# Engineering a nanobody against a metal-sensitive transcriptional regulator

The target, a metal-sensitive transcriptional regulator from Lactobacillaceae: MVQTTANQLKNRLRRADGQLQGILKMVDEGRDCQEILTQLAAVRSGVERMMGVVVAENVKQCVVDESLTAEQQARLQSALDLVVKTH

The starting nanobody, numbered sequentially along its chain: QVQLQESGGGLVQAGGSLRLSCAASGTISGITEMGWYRQAPGKEREFVAAIYVADNTNYADSVKGRFTISRDNAKNTVYLQMNSLKPEDTAVYYCAVEKFNLSTLESEEYWGQGTQVTVSS

Predicted starting complex, target first:
Amino acid sequence: MVQTTANQLKNRLRRADGQLQGILKMVDEGRDCQEILTQLAAVRSGVERMMGVVVAENVKQCVVDESLTAEQQARLQSALDLVVKTH
Amino acid sequence: QVQLQESGGGLVQAGGSLRLSCAASGTISGITEMGWYRQAPGKEREFVAAIYVADNTNYADSVKGRFTISRDNAKNTVYLQMNSLKPEDTAVYYCAVEKFNLSTLESEEYWGQGTQVTVSS
Repeated sequence: MVQTTANQLKNRLRRADGQLQGILKMVDEGRDCQEILTQLAAVRSGVERMMGVVVAENVKQCVVDESLTAEQQARLQSALDLVVKTH
Repeated sequence: QVQLQESGGGLVQAGGSLRLSCAASGTISGITEMGWYRQAPGKEREFVAAIYVADNTNYADSVKGRFTISRDNAKNTVYLQMNSLKPEDTAVYYCAVEKFNLSTLESEEYWGQGTQVTVSS
């Protein structure tokens, strides 16, 4: 994983962590379930974006390589399927 | 849509302080994060600080103990108090807001225009 992509992923992971810690506080405060569900949905959206970053990096690495093994192709397809399924 | 208006940047001597403000307006329901990023010339934009639901906060290691993020919910404004400023804090500082849109089930990211902070040695 190239350094710029790793930095993007770290920033998104930090965001998700901050959101999850906030949700823990909401649970402790007895906040409404609809509020908590909305915040959980926002975390889900961020995770989907993180998966997109990883998939894009895998595609770039495969394009830079002169050939793809069957294993590499299967891993790429599995990652793409996850992105499509969660979106 | 969300519009962000930043203020408070400028020139300051090392050891000095500045307070950045960012006012959010427009369709502001569903905000999940308000925060600050910065970009020095020739470098990638980097995280500085953010405030989340239930006032949970997070800081980059390089600014912990020197910077404090806070917000005024009545004004939909986030603040960054920057103390003990160093020349390496010189950058354009960007306000960023993330909101979750219940209609699309997607997060939306909005950015300010940026404000210059210059710390002289």

The site lay mainly on two helical stretches of the target, one running from R14 and R15 past G18 and G22 to M26, the other carrying T38, A41, A42 and S45. All structures and binding changes described here were computed, not observed. Each round altered the template, the best design so far. Changed residues belong to the binder and their contact partners to the target.

1. E33S/Y52R/F100M altered a CDR1 salt bridge to R15, a CDR2 ring against R15, G18 and Q19, and a CDR3 ring against A41, A42 and S45. With these changes, the binder's hold was predicted to loosen greatly. No reliable complex emerged, so the cause could not be traced. The starting design remained the template.

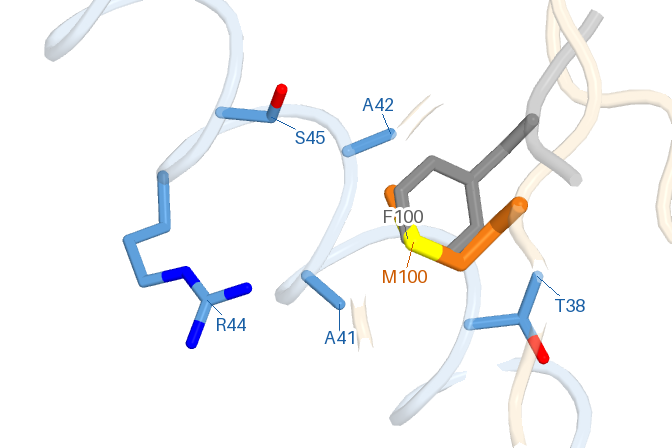
F100M near target A41, A42 and S45, with the old side chain gray, the new one orange and target residues blue. Each close-up shows one of several predicted models, with close polar atoms joined by dashes; the description keeps to bonds found in a majority of the models.

2. In N56V/L102W, N56 of CDR2 had hydrogen-bonded to the G18 backbone and rested on Q21 and K25, while L102 of CDR3 had grazed T38. The predicted consequence for complex formation was a large gain, and this became the template. V56 lay against Q21, G22 and K25; W102 covered L37, T38 and A41 and hydrogen-bonded to T38. Either change, or both, may have helped by burying nonpolar surface.

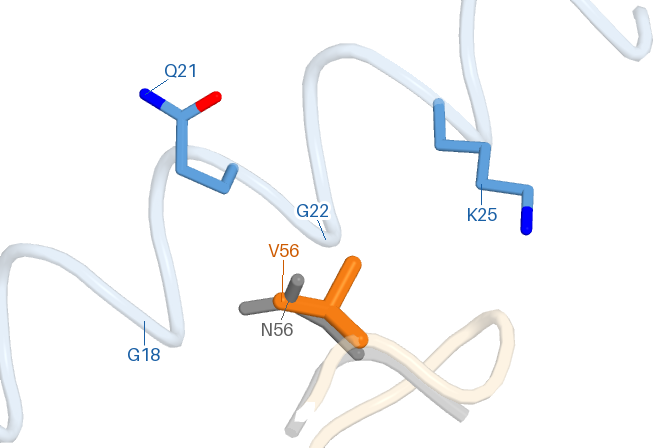
N56V beside target G18, Q21, G22 and K25.

3. A50D put an acid where a CDR2 alanine had brushed R14. The computed outcome was a loss of binding, and the change was dropped. D50 formed a salt bridge with R14, but binder E33 lost its bridge to R15, suggesting that the new acid disrupted an existing charge network.

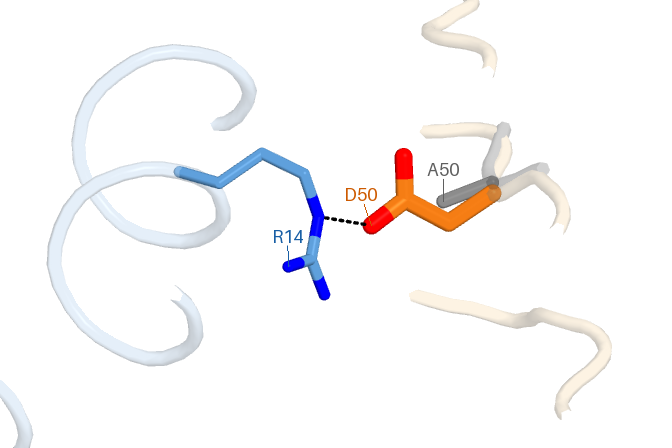
A50D beside target R14.

4. Y52H/V53P/W102Y changed Y52, now hydrogen-bonded to R14, along with V53, which lay on G22, M26 and Q39, and the new tryptophan. Predicted binding fell steeply, so the template stood. H52 and P53 preserved the packing, but the bond to R14 vanished and Y102 reached only T38. Either loss could have contributed.

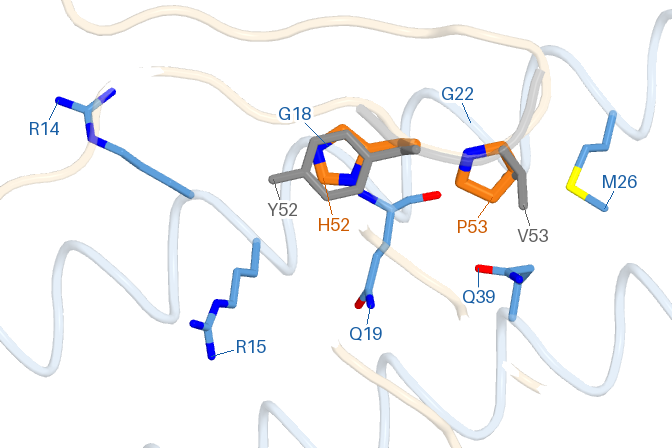
Y52H/V53P among target R14, R15, G18, Q19, G22, M26 and Q39.

5. E33Q/Y52S neutralized the acid bridging R14 and R15 and removed the ring over G18. The modelled grip loosened, and the pair was discarded. Q33 hydrogen-bonded to the R15 backbone, while S52 scarcely reached G22. The missing salt bridges and the vacated space were both plausible causes.

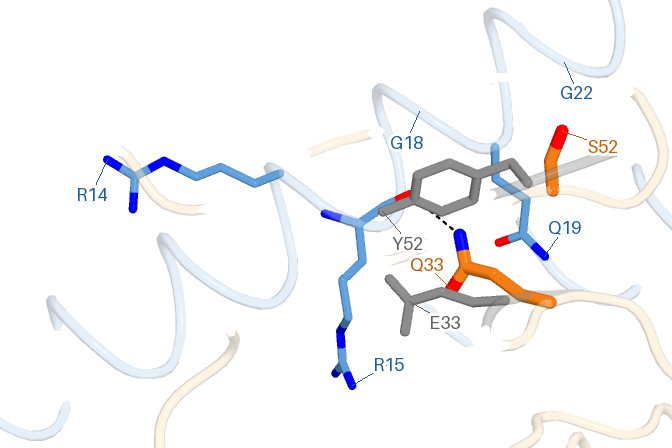
E33Q/Y52S near target R14, R15, G18, Q19 and G22.

6. E33S/W102R/E106R replaced the same acid, the tryptophan over L37, T38 and A41, and a CDR3 glutamate bonded to S45 near the like-charged E48. Complex formation was predicted to be about as favorable as before, and the template was kept. S33 lost the salt bridges, R102 bonded to T38, and R106 reached the T86 and H87 backbone. Relief of charge repulsion may have offset the losses.

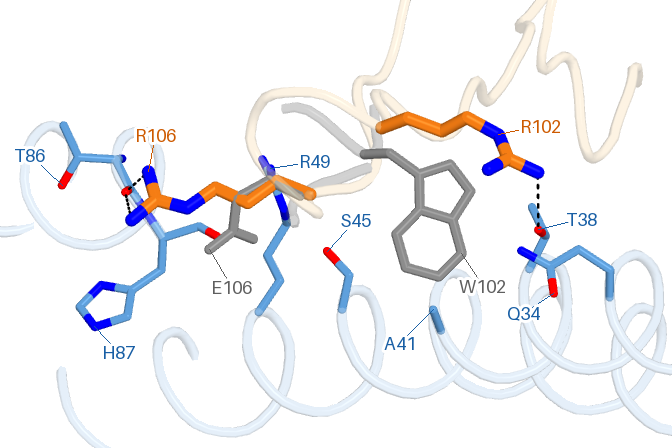
W102R/E106R with target T38, A41, S45, T86 and H87.

7. T32W/V53Q/V56D enlarged a CDR1 threonine lying on Q39 and A42 and replaced both valines flanking G22 with polar residues. The predicted outcome was a large loss, and none was retained. With no dependable model of the complex, crowding and buried polarity remained conjectures.

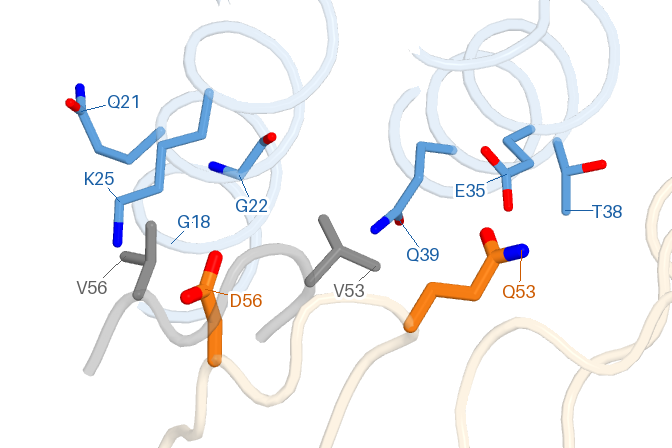
V53Q/V56D around target Q21, G22, K25 and Q39.

8. Y52H alone changed the ring that bonded to R14 and covered R15, G18 and Q19. Computed binding decreased sharply, and tyrosine stayed. H52 shifted toward G22 and Q39, while binder V53 lost contact with G22 and M26. Tyrosine's length and hydroxyl probably suited the surface over G18, which has no side chain.

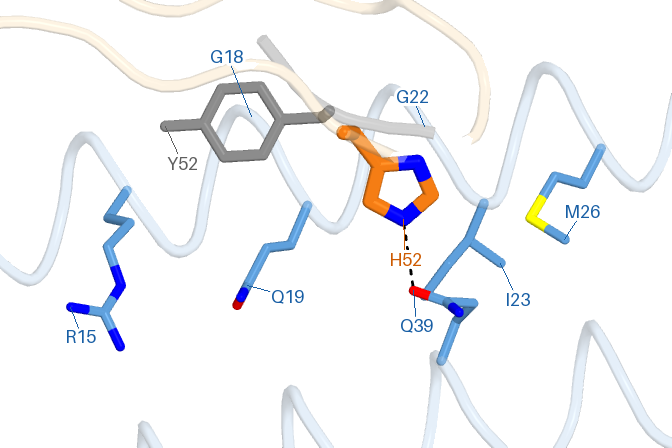
Y52H among target R15, G18, Q19, G22 and Q39.

9. Y52W/E106K enlarged that ring and reversed the charge beside S45 and E48. The binder's hold was expected to weaken greatly, and both were rejected. K106 reached the K85 and T86 backbone. W52 kept the packing but not the R14 bond, and binder E98 lost its bridge to R15, perhaps displaced by the larger ring.

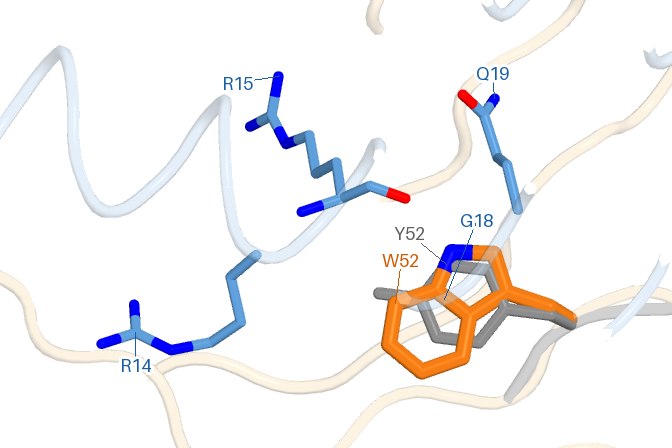
Y52W against target R14, R15, G18 and Q19.

10. E33D/V53N/A54E shortened the acid at R14 and R15, made the valine on M26 polar, and charged an alanine lying on K25. The predicted effect on the complex was a large loss, leaving the template unchanged. D33 bridged only R15, N53 left G22, and E54 paired with target R31 but approached E29. Repulsion and poorer packing may have outweighed the new salt bridge.

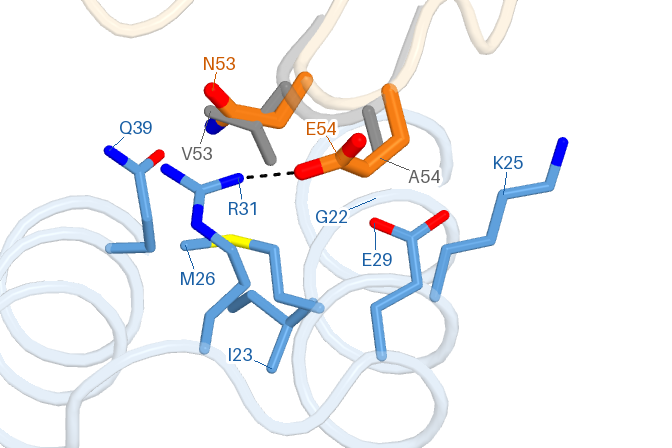
V53N/A54E near target G22, K25, M26, E29 and R31.

11. W102Y alone reduced the ring spanning L37, T38 and A41. The modelled outcome was weaker binding, so tryptophan stayed. Y102 kept the T38 hydrogen bond but left L37 and A41, suggesting that the broader ring contributed useful nonpolar contact in this setting.

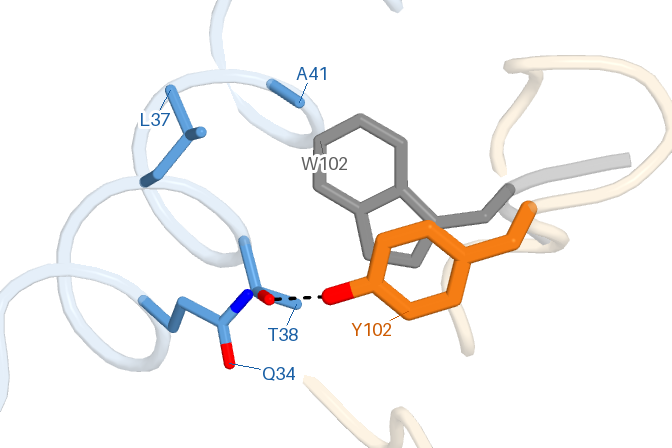
W102Y beside target L37, T38 and A41.

12. Y52Q/V53Y/S107Y altered the residues over G18 and G22 and a CDR3 serine whose backbone bonded to S45 and R49. Predicted binding decreased, and the template stood. Q52 bonded to the R15 and Q19 backbone, Y53 reached E29 and R31, and Y107 lay on A41, A42 and S45. The binder shifted, possibly to accommodate the added bulk.

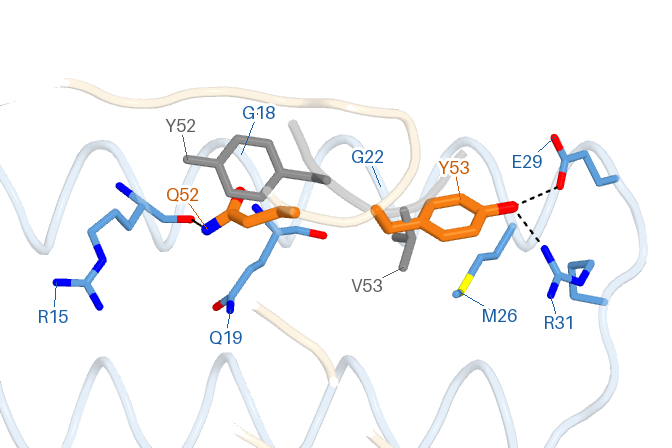
Y52Q/V53Y with target R15, Q19, G22, M26, E29 and R31.

13. E33D/V53A/N58S shortened the acid at R14 and R15, the valine on G22, M26 and Q39, and a CDR2 asparagine grazing R14. The predicted grip held about steady, and the changes were not adopted. D33 still bridged R15, A53 kept valine's partners, and S58 made no lasting contact. Smaller residues of similar chemistry seemed tolerable.

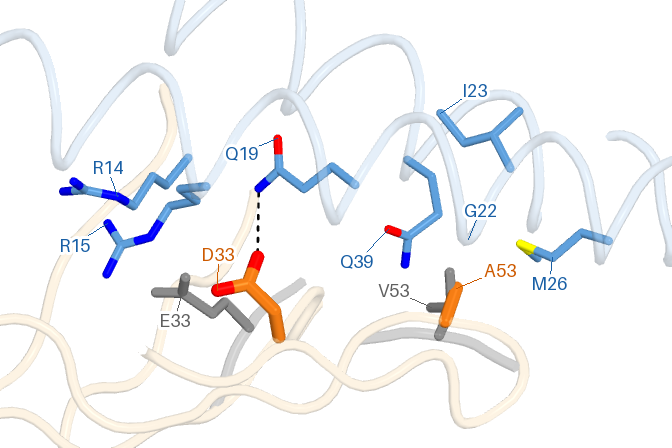
E33D/V53A near target R15, Q19, G22, M26 and Q39.

14. F100V/W102V/E106D trimmed the rings on A41, A42 and T38 and the acid at S45. Little consequence for complex formation was predicted, and the template remained. V100 covered T38, A41 and A42, while V102 and D106 made only glancing contacts. Repacking, including binder L105 settling on A41, may have compensated for the missing tryptophan.

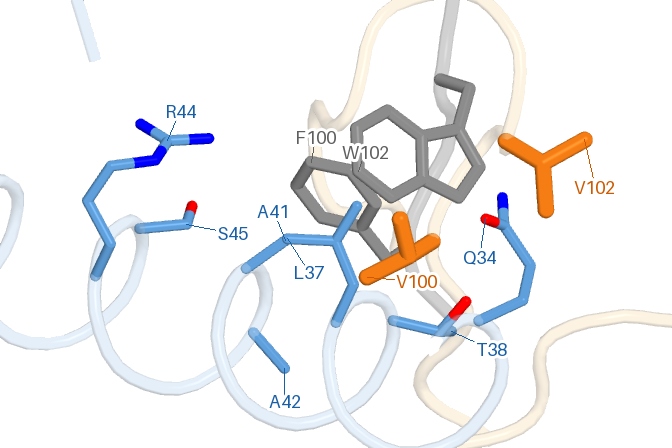
F100V/W102V over target L37, T38, A41 and A42.

15. F100D replaced the ring on A41 and A42 with an acid. The computed outcome was a large loss, and phenylalanine stayed. No credible bound arrangement was found, plausibly because alanines offer nothing to repay the cost of burying a charge.

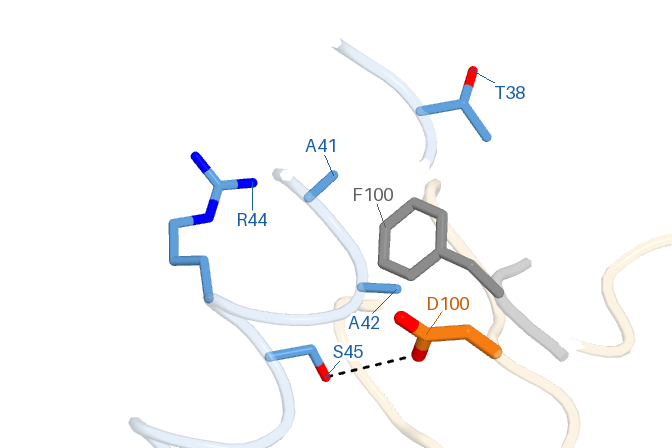
F100D near target T38, A41, A42 and S45.

16. N58K lengthened and charged the residue that had skimmed R14. Predicted binding increased, and this became the template. K58 lay along R14, D17 and G18 and formed a salt bridge with D17. Lysine probably had both the reach and the charge to use this acid on an otherwise basic stretch.

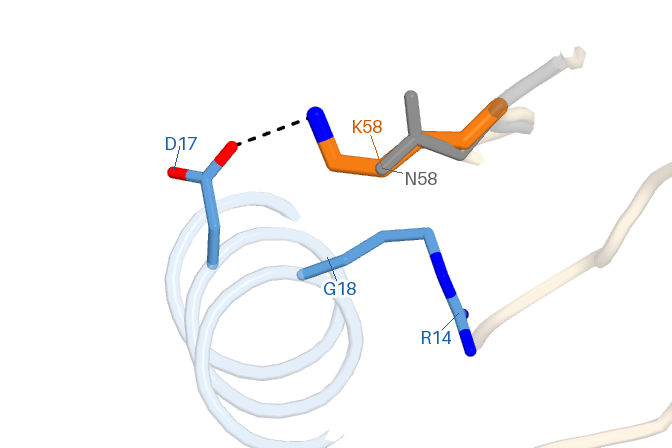
N58K beside target R14, D17 and G18.

17. I31S/L105G/E109D changed CDR1 and CDR3 residues whose backbones bonded to Q39 and R44, respectively, and a CDR3 acid bridging R15. The modelled hold tightened, and all three entered the template. Those bonds persisted, and the backbone of binder T32 gained one to Q19. The contacts did little to explain the gain or single out a change.

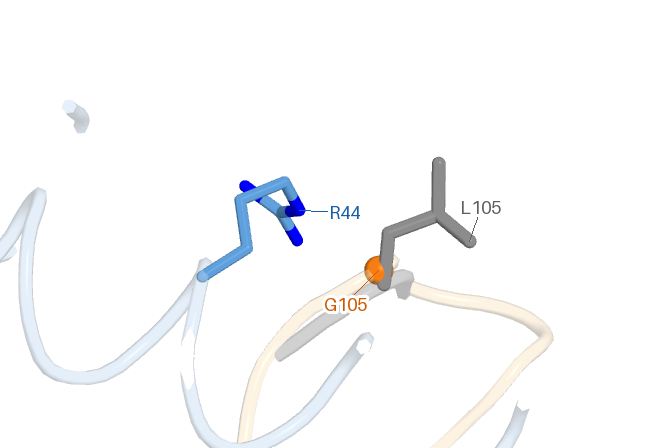
L105G beside target R44.

18. F100Y added a hydroxyl to the ring on A41 and A42. The predicted effect on complex formation was negligible, and phenylalanine was kept. Y100 retained the packing, touched S45 and hydrogen-bonded to R44, a bond that perhaps gained little over bonding to water.

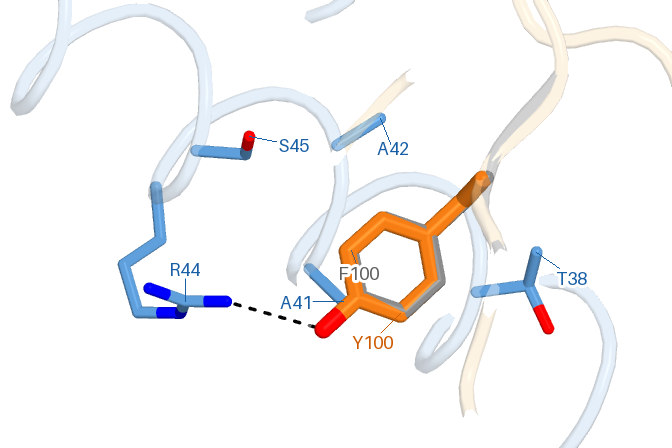
F100Y with target A41, A42, R44 and S45.

The best design came from round 17, carried I31S/N56V/N58K/L102W/L105G/E109D, and was predicted to bind far better than the start: QVQLQESGGGLVQAGGSLRLSCAASGTISGSTEMGWYRQAPGKEREFVAAIYVADVTKYADSVKGRFTISRDNAKNTVYLQMNSLKPEDTAVYYCAVEKFNWSTGESEDYWGQGTQVTVSS

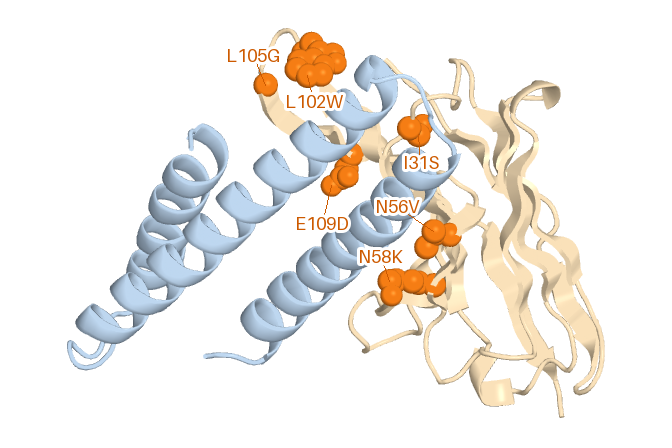
The final complex, with the target pale blue, the binder pale orange and side chains that differ from the start as orange spheres.

Against the target's R14-to-M26 stretch, the predictions favored tyrosine at binder position 52, small nonpolar residues at 53 and 56 around G22, and lysine at 58 to pair with D17. Acids at binder positions 33, 98 and 109 met R15, although 33 could vary in some combinations. Against the other helix, they favored an uncharged, largely nonpolar residue at 100 over A41 and A42, and tryptophan over tyrosine at 102, though other residues there were tolerated alongside further changes. Binder positions 31, 105 and 107 bonded through their backbones, and serine and glycine sufficed.

The predictions argued against replacing binder Y52, a change found only in designs that fared worse, and against acids at binder positions 50 and 100. A new salt bridge or hydrogen bond was no guarantee of a predicted gain, particularly when existing contacts were lost.